Scientist: The surface this nanobody covers, on a bacterial phage-related protein, is mostly helical, with a neighbouring strand and loop.

The target sequence: MGKYIVLYYRDYKGKSEVLNFILKANEPCQAKIFNQIDHLKEYGLSGHNPSLRKLSGTPLWEARILGKDNIRLFCATIDSKVVIFHVFFKKRQKTPSQEISIALIRYKDLVDR

The starting nanobody: QVQLQESGGGLVQAGGSLRLSCAASGNTLSSMITGWYRQAPGKEREFVAGIDEGYTTYADSVKGRFTISRDNAKNTVYLQMNSLKPEDTAVYYCAAAYRLELRFYWGQGTQVTVSS

This is the structural model for those sequences.
């Protein structure tokens, strides 16, 4: 086990849309997601990792998974654990603000519990 | 660690039903994320159904026709496949992952063939 626990967000009923995305992703996408999760388990959220950046004005970090299918993870550290709040394909039709809002709603849901 | 063995595959006519079983040893499926994937000739392996702490998820192509369930006493996960179509023809793989380590362990697969 690495130095950090990485969890995926679950709603109050225990359902995880993050997990569902990962389960439904094709093999190459799953492999890339698992590799990024492994990196998060080893090093956590850090500005020294070029695939990670802090989203200004929010508690969220973005992990970028580049390749044929561009994938983004929105994460934060809560109680010394990295929680993945949102995962999505970066498409030209969607704006980052819509995806950030989904992650922020989930972040607030978890912290207000 | 966990070892998975599928059974229940076979040949069935379109509109028919099959139930696949995946027996686990070496660990308890109730402590894991478990599911079914399938791979048709010349295609990538694709998700069919998953179960995690009682929550089930289905691929759109099987929703309403397939049901995943788990029997904790038998340490076995099932896939009930109804209203089968020729496009459901594939090798079906049982998969399991520990919730804290999202790496799948795979069974050897069981062939399902749906004739028209």
């Amino acid at each position: 086990m690495g130095k950090y626990i990485v969890l995926y967000y679950r709603d109050y009923k225990g359902k995880s849309e993050v997990l569902n995305f990962i389960l439904k992703a094709n093999e190459p996408c799953q492999a890339k997601i698992f590799n990024q999760i492994d990196h998060l388990k080893e090093y956590g959220l850090s500005g020294h990792n070029p695939s990670l950046r802090k989203l200004s004005g929010t508690p969220l970090w973005e992990a970028r998974i580049l390749g044929k299918d561009n994938i983004r993870l929105f994460c934060a550290t809560i109680d010394s654990k990295v929680v993945i709040f949102h995962v999505f394909f970066k498409k030209r039709q969607k704006t980052p603000s819509q995806e950030i809002s989904i992650a922020l709603i989930r972040y607030k849901d978890l912290v207000d519990r | 660690q966990v070892q998975l063995q599928e059974s229940g595959g076979g040949l069935v006519q379109a509109g028919g039903s099959l139930r696949l079983s995946c027996a686990a040893s070496g660990n308890t499926l109730s402590s894991m994320i478990t599911g079914w994937y399938r791979q048709a000739p010349g295609k990538e392996r694709e998700f069919v159904a998953g179960i995690d702490e009682g929550y089930t998820t289905y691929a759109d192509s099987v929703k309403g026709r397939f049901t995943i369930s788990r029997d904790n006493a038998k340490n076995t996960v099932y896939l009930q496949m109804n209203s089968l179509k020729p496009e459901d023809t594939a090798v079906y793989y049982c998969a399991a992952a520990y919730r804290l380590e999202l790496r799948f362990y795979w069974g050897q697969g069981t062939q399902v063939t749906v004739s028209s």

How do they meet?

Colleague: Every structure and binding effect here is computed by a model, not measured. Numbering runs sequentially along each chain. The binder's framework rests on target L23, K24 and E27, CDR1 on Y8 and L19, CDR2 on the loop from R10 to K15, and CDR3 around F34. Mutations are always in the binder, and each mutant is compared with the parent, the best design so far.

Scientist: What happens with Y55T in CDR2 and F104H in CDR3?

Colleague: The mutant ranks far lower, and the model cannot place it reliably. Y55 lay along target K13 to K15, and F104 against L23 and F34. A shorter side chain and a more polar ring may both cover those surfaces poorly.

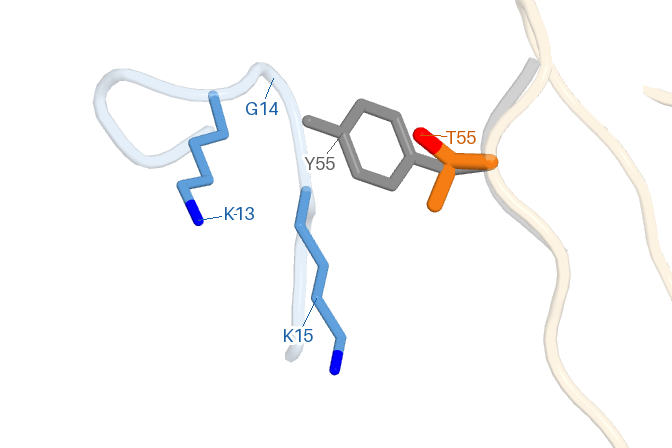
Y55T laid onto the parent's pose beside target K13, G14 and K15, with the old side chain gray, the new one orange and target residues blue. Only one of the repeated predictions is pictured each time, with dashes for its possible hydrogen bonds; the text follows the consensus of the predictions, so the two can differ.

Scientist: And E101F with L102R, both in CDR3?

Colleague: Predicted affinity falls. F101 gains a backbone hydrogen bond to target K41, but R102 gives up leucine's packing against Y8, F34 and I37. A charge probably suits that hydrophobic patch badly.

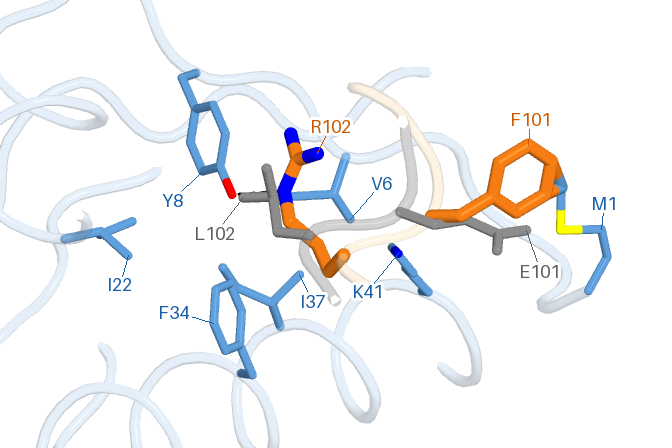
E101F and L102R with target Y8, F34, I37 and K41.

Scientist: Take I33K in CDR1, T57I in CDR2, R99A and L102P.

Colleague: Binding becomes far less likely, by the model, and no trustworthy pose emerges. Lysine brings charge to where I33 met target Y8 and L19, isoleucine cannot make T57's hydrogen bond to N20, and proline constrains CDR3. Any could contribute.

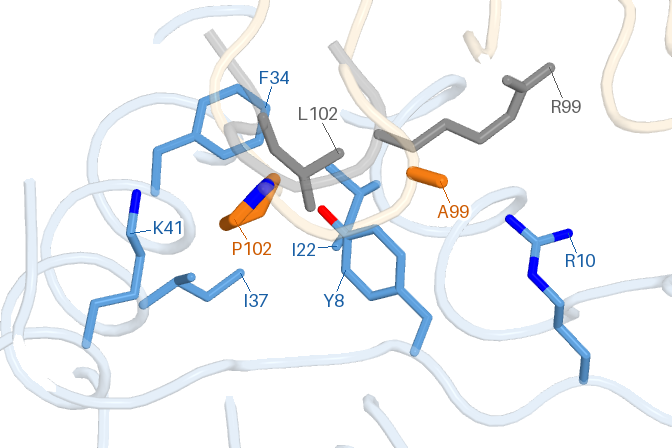
L102P and R99A with target Y8, R10, F34 and I37.

Scientist: What about T57Q and R99V?

Colleague: That mutant ranks lower. Valine removes a positive charge near target R10 but makes little contact. Q57 still touches N20 without the hydrogen bond, and binder R103 loses its salt bridge to D38. These losses may outweigh the relieved repulsion.

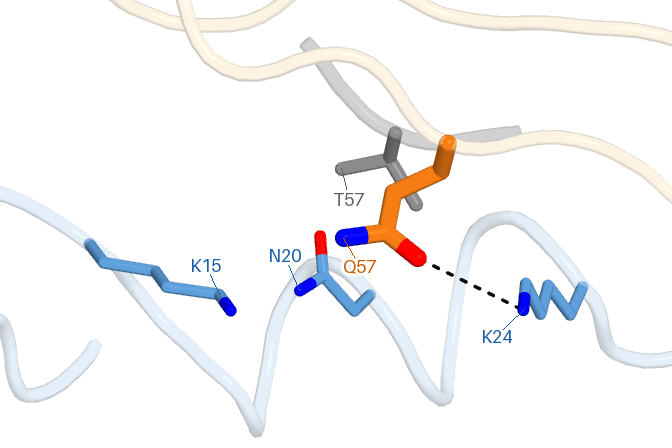
T57Q with target K15, N20 and K24.

Scientist: Suppose we combine I33L, Y55I, R99F and F104D.

Colleague: Predicted affinity falls steeply, leaving no dependable pose to inspect. Aspartate puts a charge where F104 met hydrophobic target L23 and F34, a plausible cost, though the mutations cannot be separated.

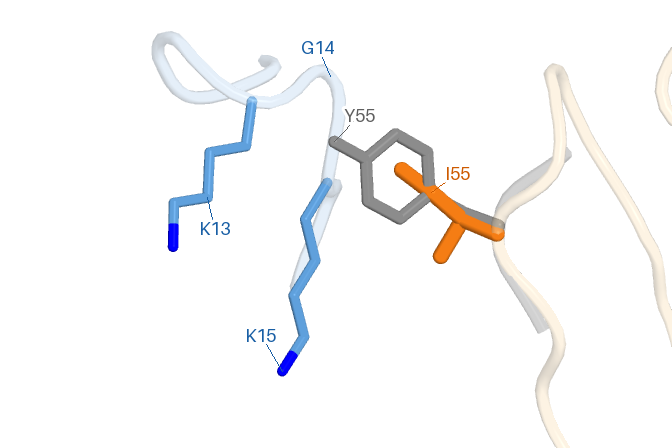
Y55I with target K13, G14 and K15.

Scientist: How do D52Y in CDR2 and R103K in CDR3 fare?

Colleague: They rank lower, and the binder docks differently. The salt bridges from D52 to target R10 and from R103 to D38 both disappear. Y52 lies against L23 and F34 instead, while K103 only grazes E27.

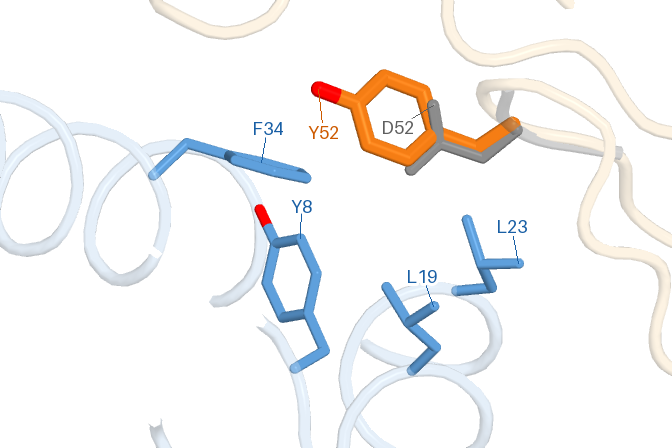
D52Y with target Y8, L19, L23 and F34, the old binder laid onto the new pose.

Scientist: And D52Y paired with R99E?

Colleague: Predicted affinity rises, making this the parent. Y52 lies across target R10, S16, L19 and N20, hydrogen bonding to N20 and the S16 backbone. E99 rests on Y8 and turns repulsion from R10 into a salt bridge. It may take over the job of D52, which would explain why tyrosine fares differently here.

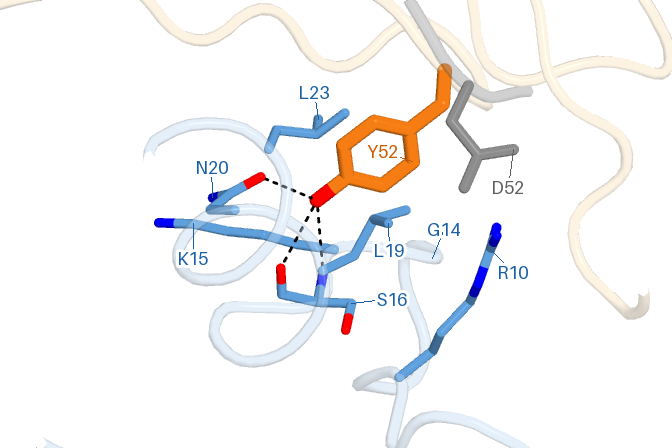
D52Y with target R10, S16, L19 and N20.

Scientist: What do L100Q and E101I do in CDR3?

Colleague: The ranking is essentially unchanged, so the parent stays. Q100 keeps the hydrogen bond to target K41, and I101 adds one. Both use the binder's backbone, which may be why the side chains matter little.

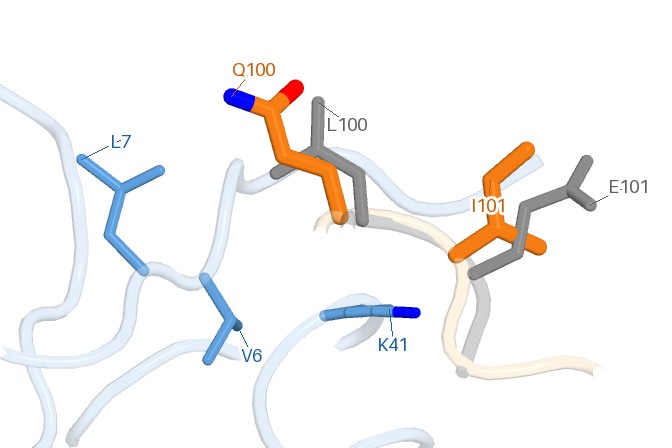
L100Q and E101I with target V6, L7 and K41.

Scientist: Consider E53D in CDR2 with A97M in CDR3.

Colleague: This mutant is more likely to bind, by the model, and both mutations carry forward. E53 hardly reached target R10, whereas the shorter aspartate forms a salt bridge. Methionine reaches F34, where alanine had no consistent contact. Either or both could explain the gain.

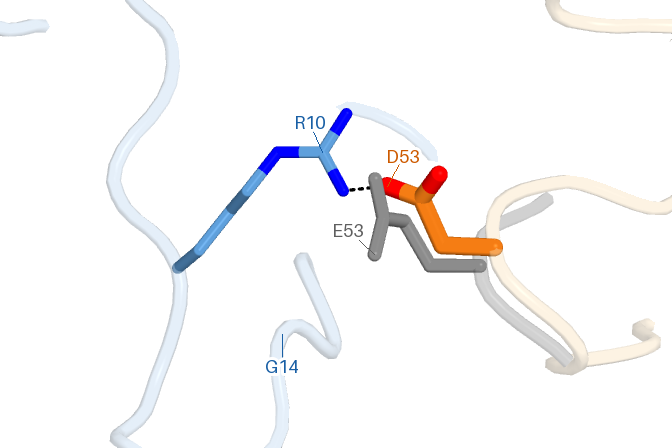
E53D with target R10 and G14.

Scientist: What of I33M and L100V?

Colleague: Predicted affinity drops. I33 now touches target L19 and L23, but methionine keeps only L19, while V100 retains the backbone bond to K41. The lost hydrophobic packing is a possible cause.

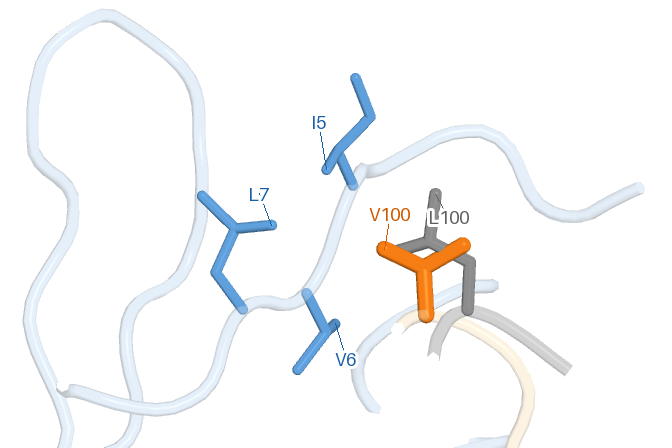
L100V with target I5, V6 and L7.

Scientist: And E99I with L100W?

Colleague: The mutant ranks much lower. Isoleucine loses the salt bridge to target R10 and most contact with Y8, while W100 still bonds to K41 through its backbone. That suggests the acid matters, though tryptophan's bulk could also cost something.

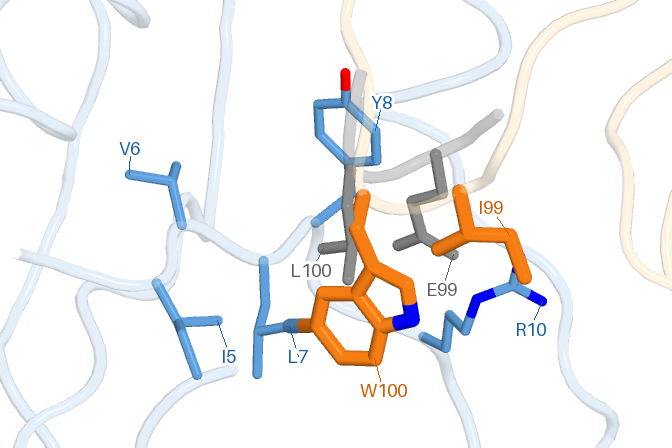
L100W and E99I with target V6, L7, Y8 and R10.

Scientist: How about I33V and L102F?

Colleague: Predicted affinity holds about level, and neither is kept. Valine preserves the contacts with target L19 and L23. Phenylalanine keeps F34, I37 and K41, trading D38 for V6 and Y8. Both sites seem to accept these hydrophobic substitutes.

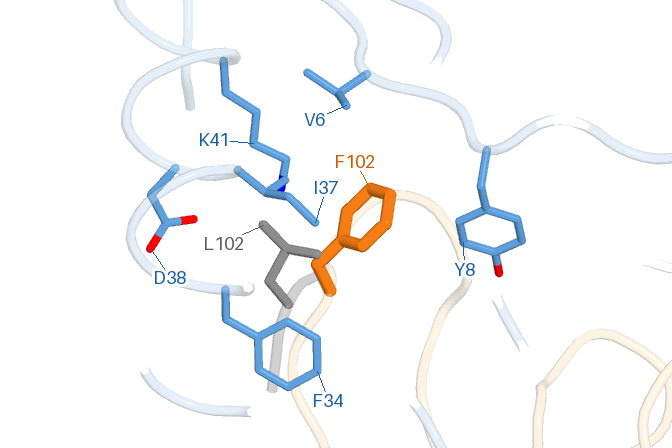
L102F with target V6, Y8, F34 and I37.

Scientist: What comes of I33V, Y55T, E99H and L100I together?

Colleague: By the model, it is much less likely to bind, and the pose shifts. H99 leaves target R10 for F34 and D38, T55 moves from K15 to R10 and L19, and framework Y37 loses its hydrogen bonds to L23 and Q30. Without the acid at 99, the binder may be poorly anchored.

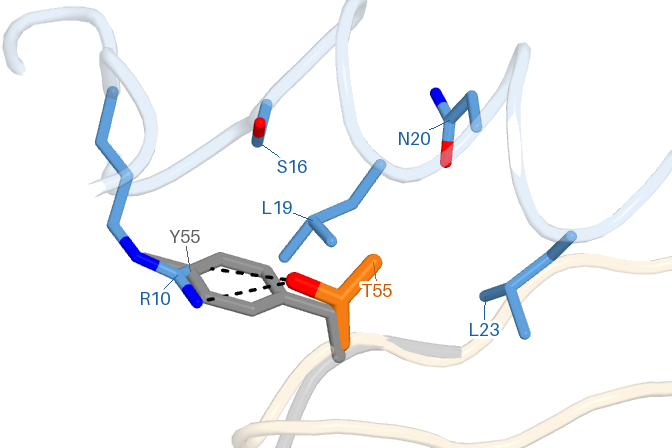
Y55T with target R10, S16, L19 and N20, the old binder laid onto the new pose.

Scientist: Take L29V in CDR1, with Y55N, L100S and F104L.

Colleague: It ranks higher and becomes the parent. Y55 was only resting on target K15; asparagine's small amide keeps that contact and hydrogen bonds to the K13 and G14 backbone. S100 retains the K41 bond, position 29 still has no lasting contact, and L104 gives up packing on L23 and F34. N55 is a plausible source of the gain, but is not isolated.

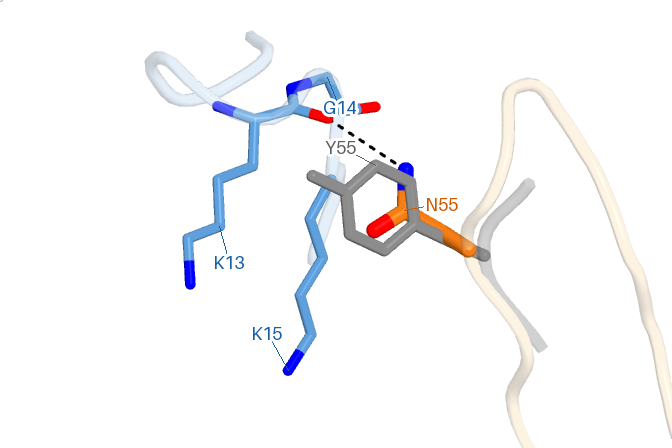
Y55N with target K13, G14 and K15.

Scientist: What about Y52Q and Y58E?

Colleague: Predicted affinity falls sharply. Glutamine hydrogen bonds to target R10 but loses the tyrosine's hold on S16, L19 and N20, and the D53 salt bridge goes too. Position 58, in CDR2, only brushes K24 either way, so the missing tyrosine at 52 looks the likelier cause.

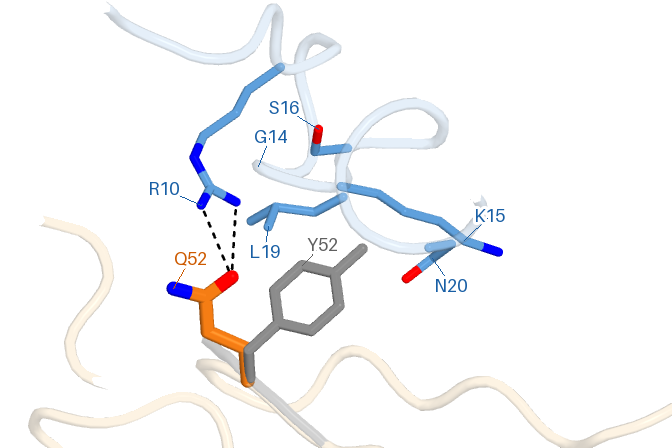
Y52Q with target R10, S16, L19 and N20.

Scientist: And Y52E, D53Q, N55D and E99D?

Colleague: That ranks far lower. E52 and D99 both form salt bridges to target R10, but the tyrosine's packing is gone, Q53 loses contact, and D55 cannot donate asparagine's hydrogen bonds to the loop. Extra negative charge apparently cannot replace that fit.

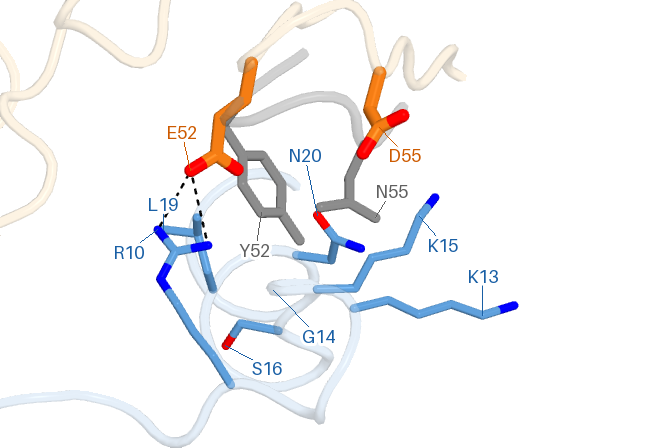
Y52E and N55D with target R10, K13, G14 and K15.

Scientist: How does Y52L do with L102F?

Colleague: It is less likely to bind, by the model. F102 makes the same contacts as in the earlier neutral mutant, which points toward position 52. Leucine only skims target Y8, R10 and L19, and has no hydroxyl for hydrogen bonding.

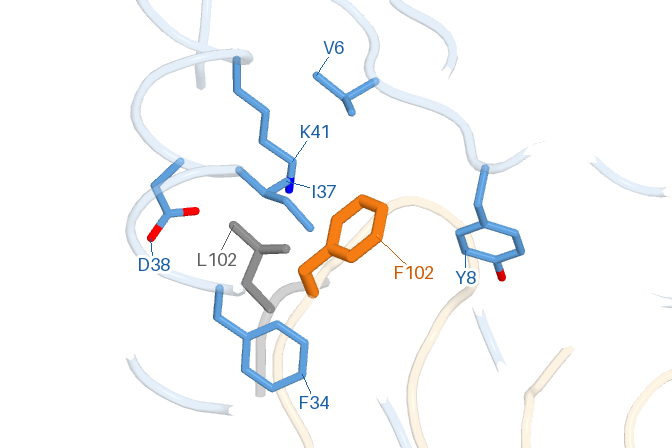
L102F with target Y8, F34, I37 and K41.

Scientist: What happens with I33L and L102M?

Colleague: Predicted affinity declines. L33 keeps target L19 and L23, while M102 keeps F34 and I37, gains Y8, and loses D38 and K41. Binder Y52 also stops packing against N20. These modest changes don't clearly explain the result.

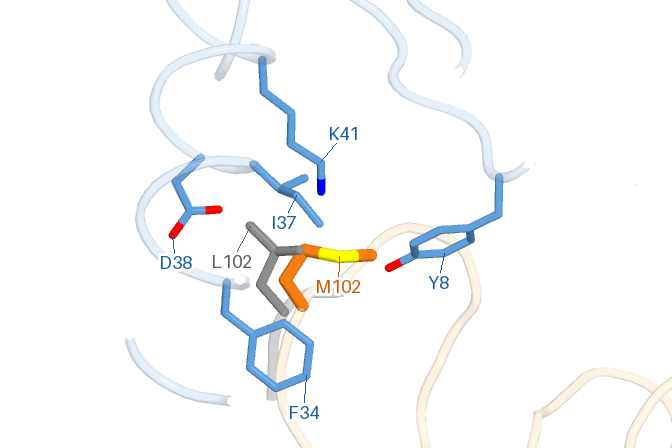
L102M with target Y8, F34, I37, D38 and K41.

Scientist: And Y52L with E99P?

Colleague: The mutant ranks far lower. L52 makes only faint contact, proline abandons the salt bridge to target R10, and N55 loses its hydrogen bonds to K13 and G14. The fall exceeds that of the other Y52L mutant, consistent with a further cost at 99.

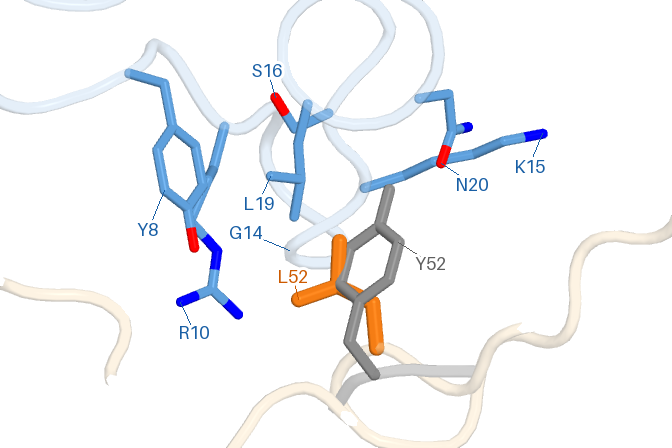
Y52L with target Y8, R10, S16, L19 and N20.

Scientist: Which design comes out best overall?

Colleague: The one carrying L29V, D52Y, E53D, Y55N, A97M, R99E, L100S and F104L. It ranks far above the start, with a confidently predicted interface.

Its sequence: QVQLQESGGGLVQAGGSLRLSCAASGNTVSSMITGWYRQAPGKEREFVAGIYDGNTTYADSVKGRFTISRDNAKNTVYLQMNSLKPEDTAVYYCAAMYESELRLYWGQGTQVTVSS

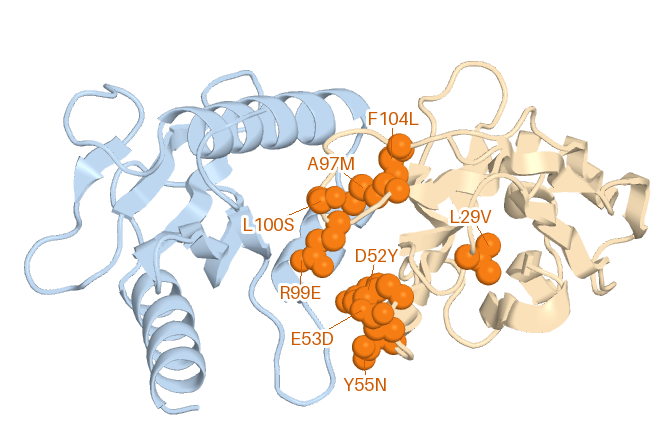
The whole final complex, with the target pale blue, the binder pale orange and side chains that differ from the start as orange spheres.

Scientist: So what does this target want from a binder?

Colleague: The predictions favor acids at binder 53 and 99 around target R10, alongside a tyrosine at 52 that both packs and hydrogen bonds near S16, L19 and N20. Asparagine at 55 suits the loop's backbone, and threonine at 57 meets N20 and K24.

They also favor hydrophobic side chains: isoleucine or valine at 33 against target L19 and L23, methionine at 97 against F34, and leucine or phenylalanine at 102 against F34 and I37. Framework Y37, R45 and F47, never varied here, cover L23, K24, E27 and Q30. Position 100 binds through its backbone and accepts serine or glutamine.

The predictions argue against replacing Y52, losing the acid at 99, or putting charge into the hydrophobic contacts. Since these mutations all came in groups, each single preference remains an inference.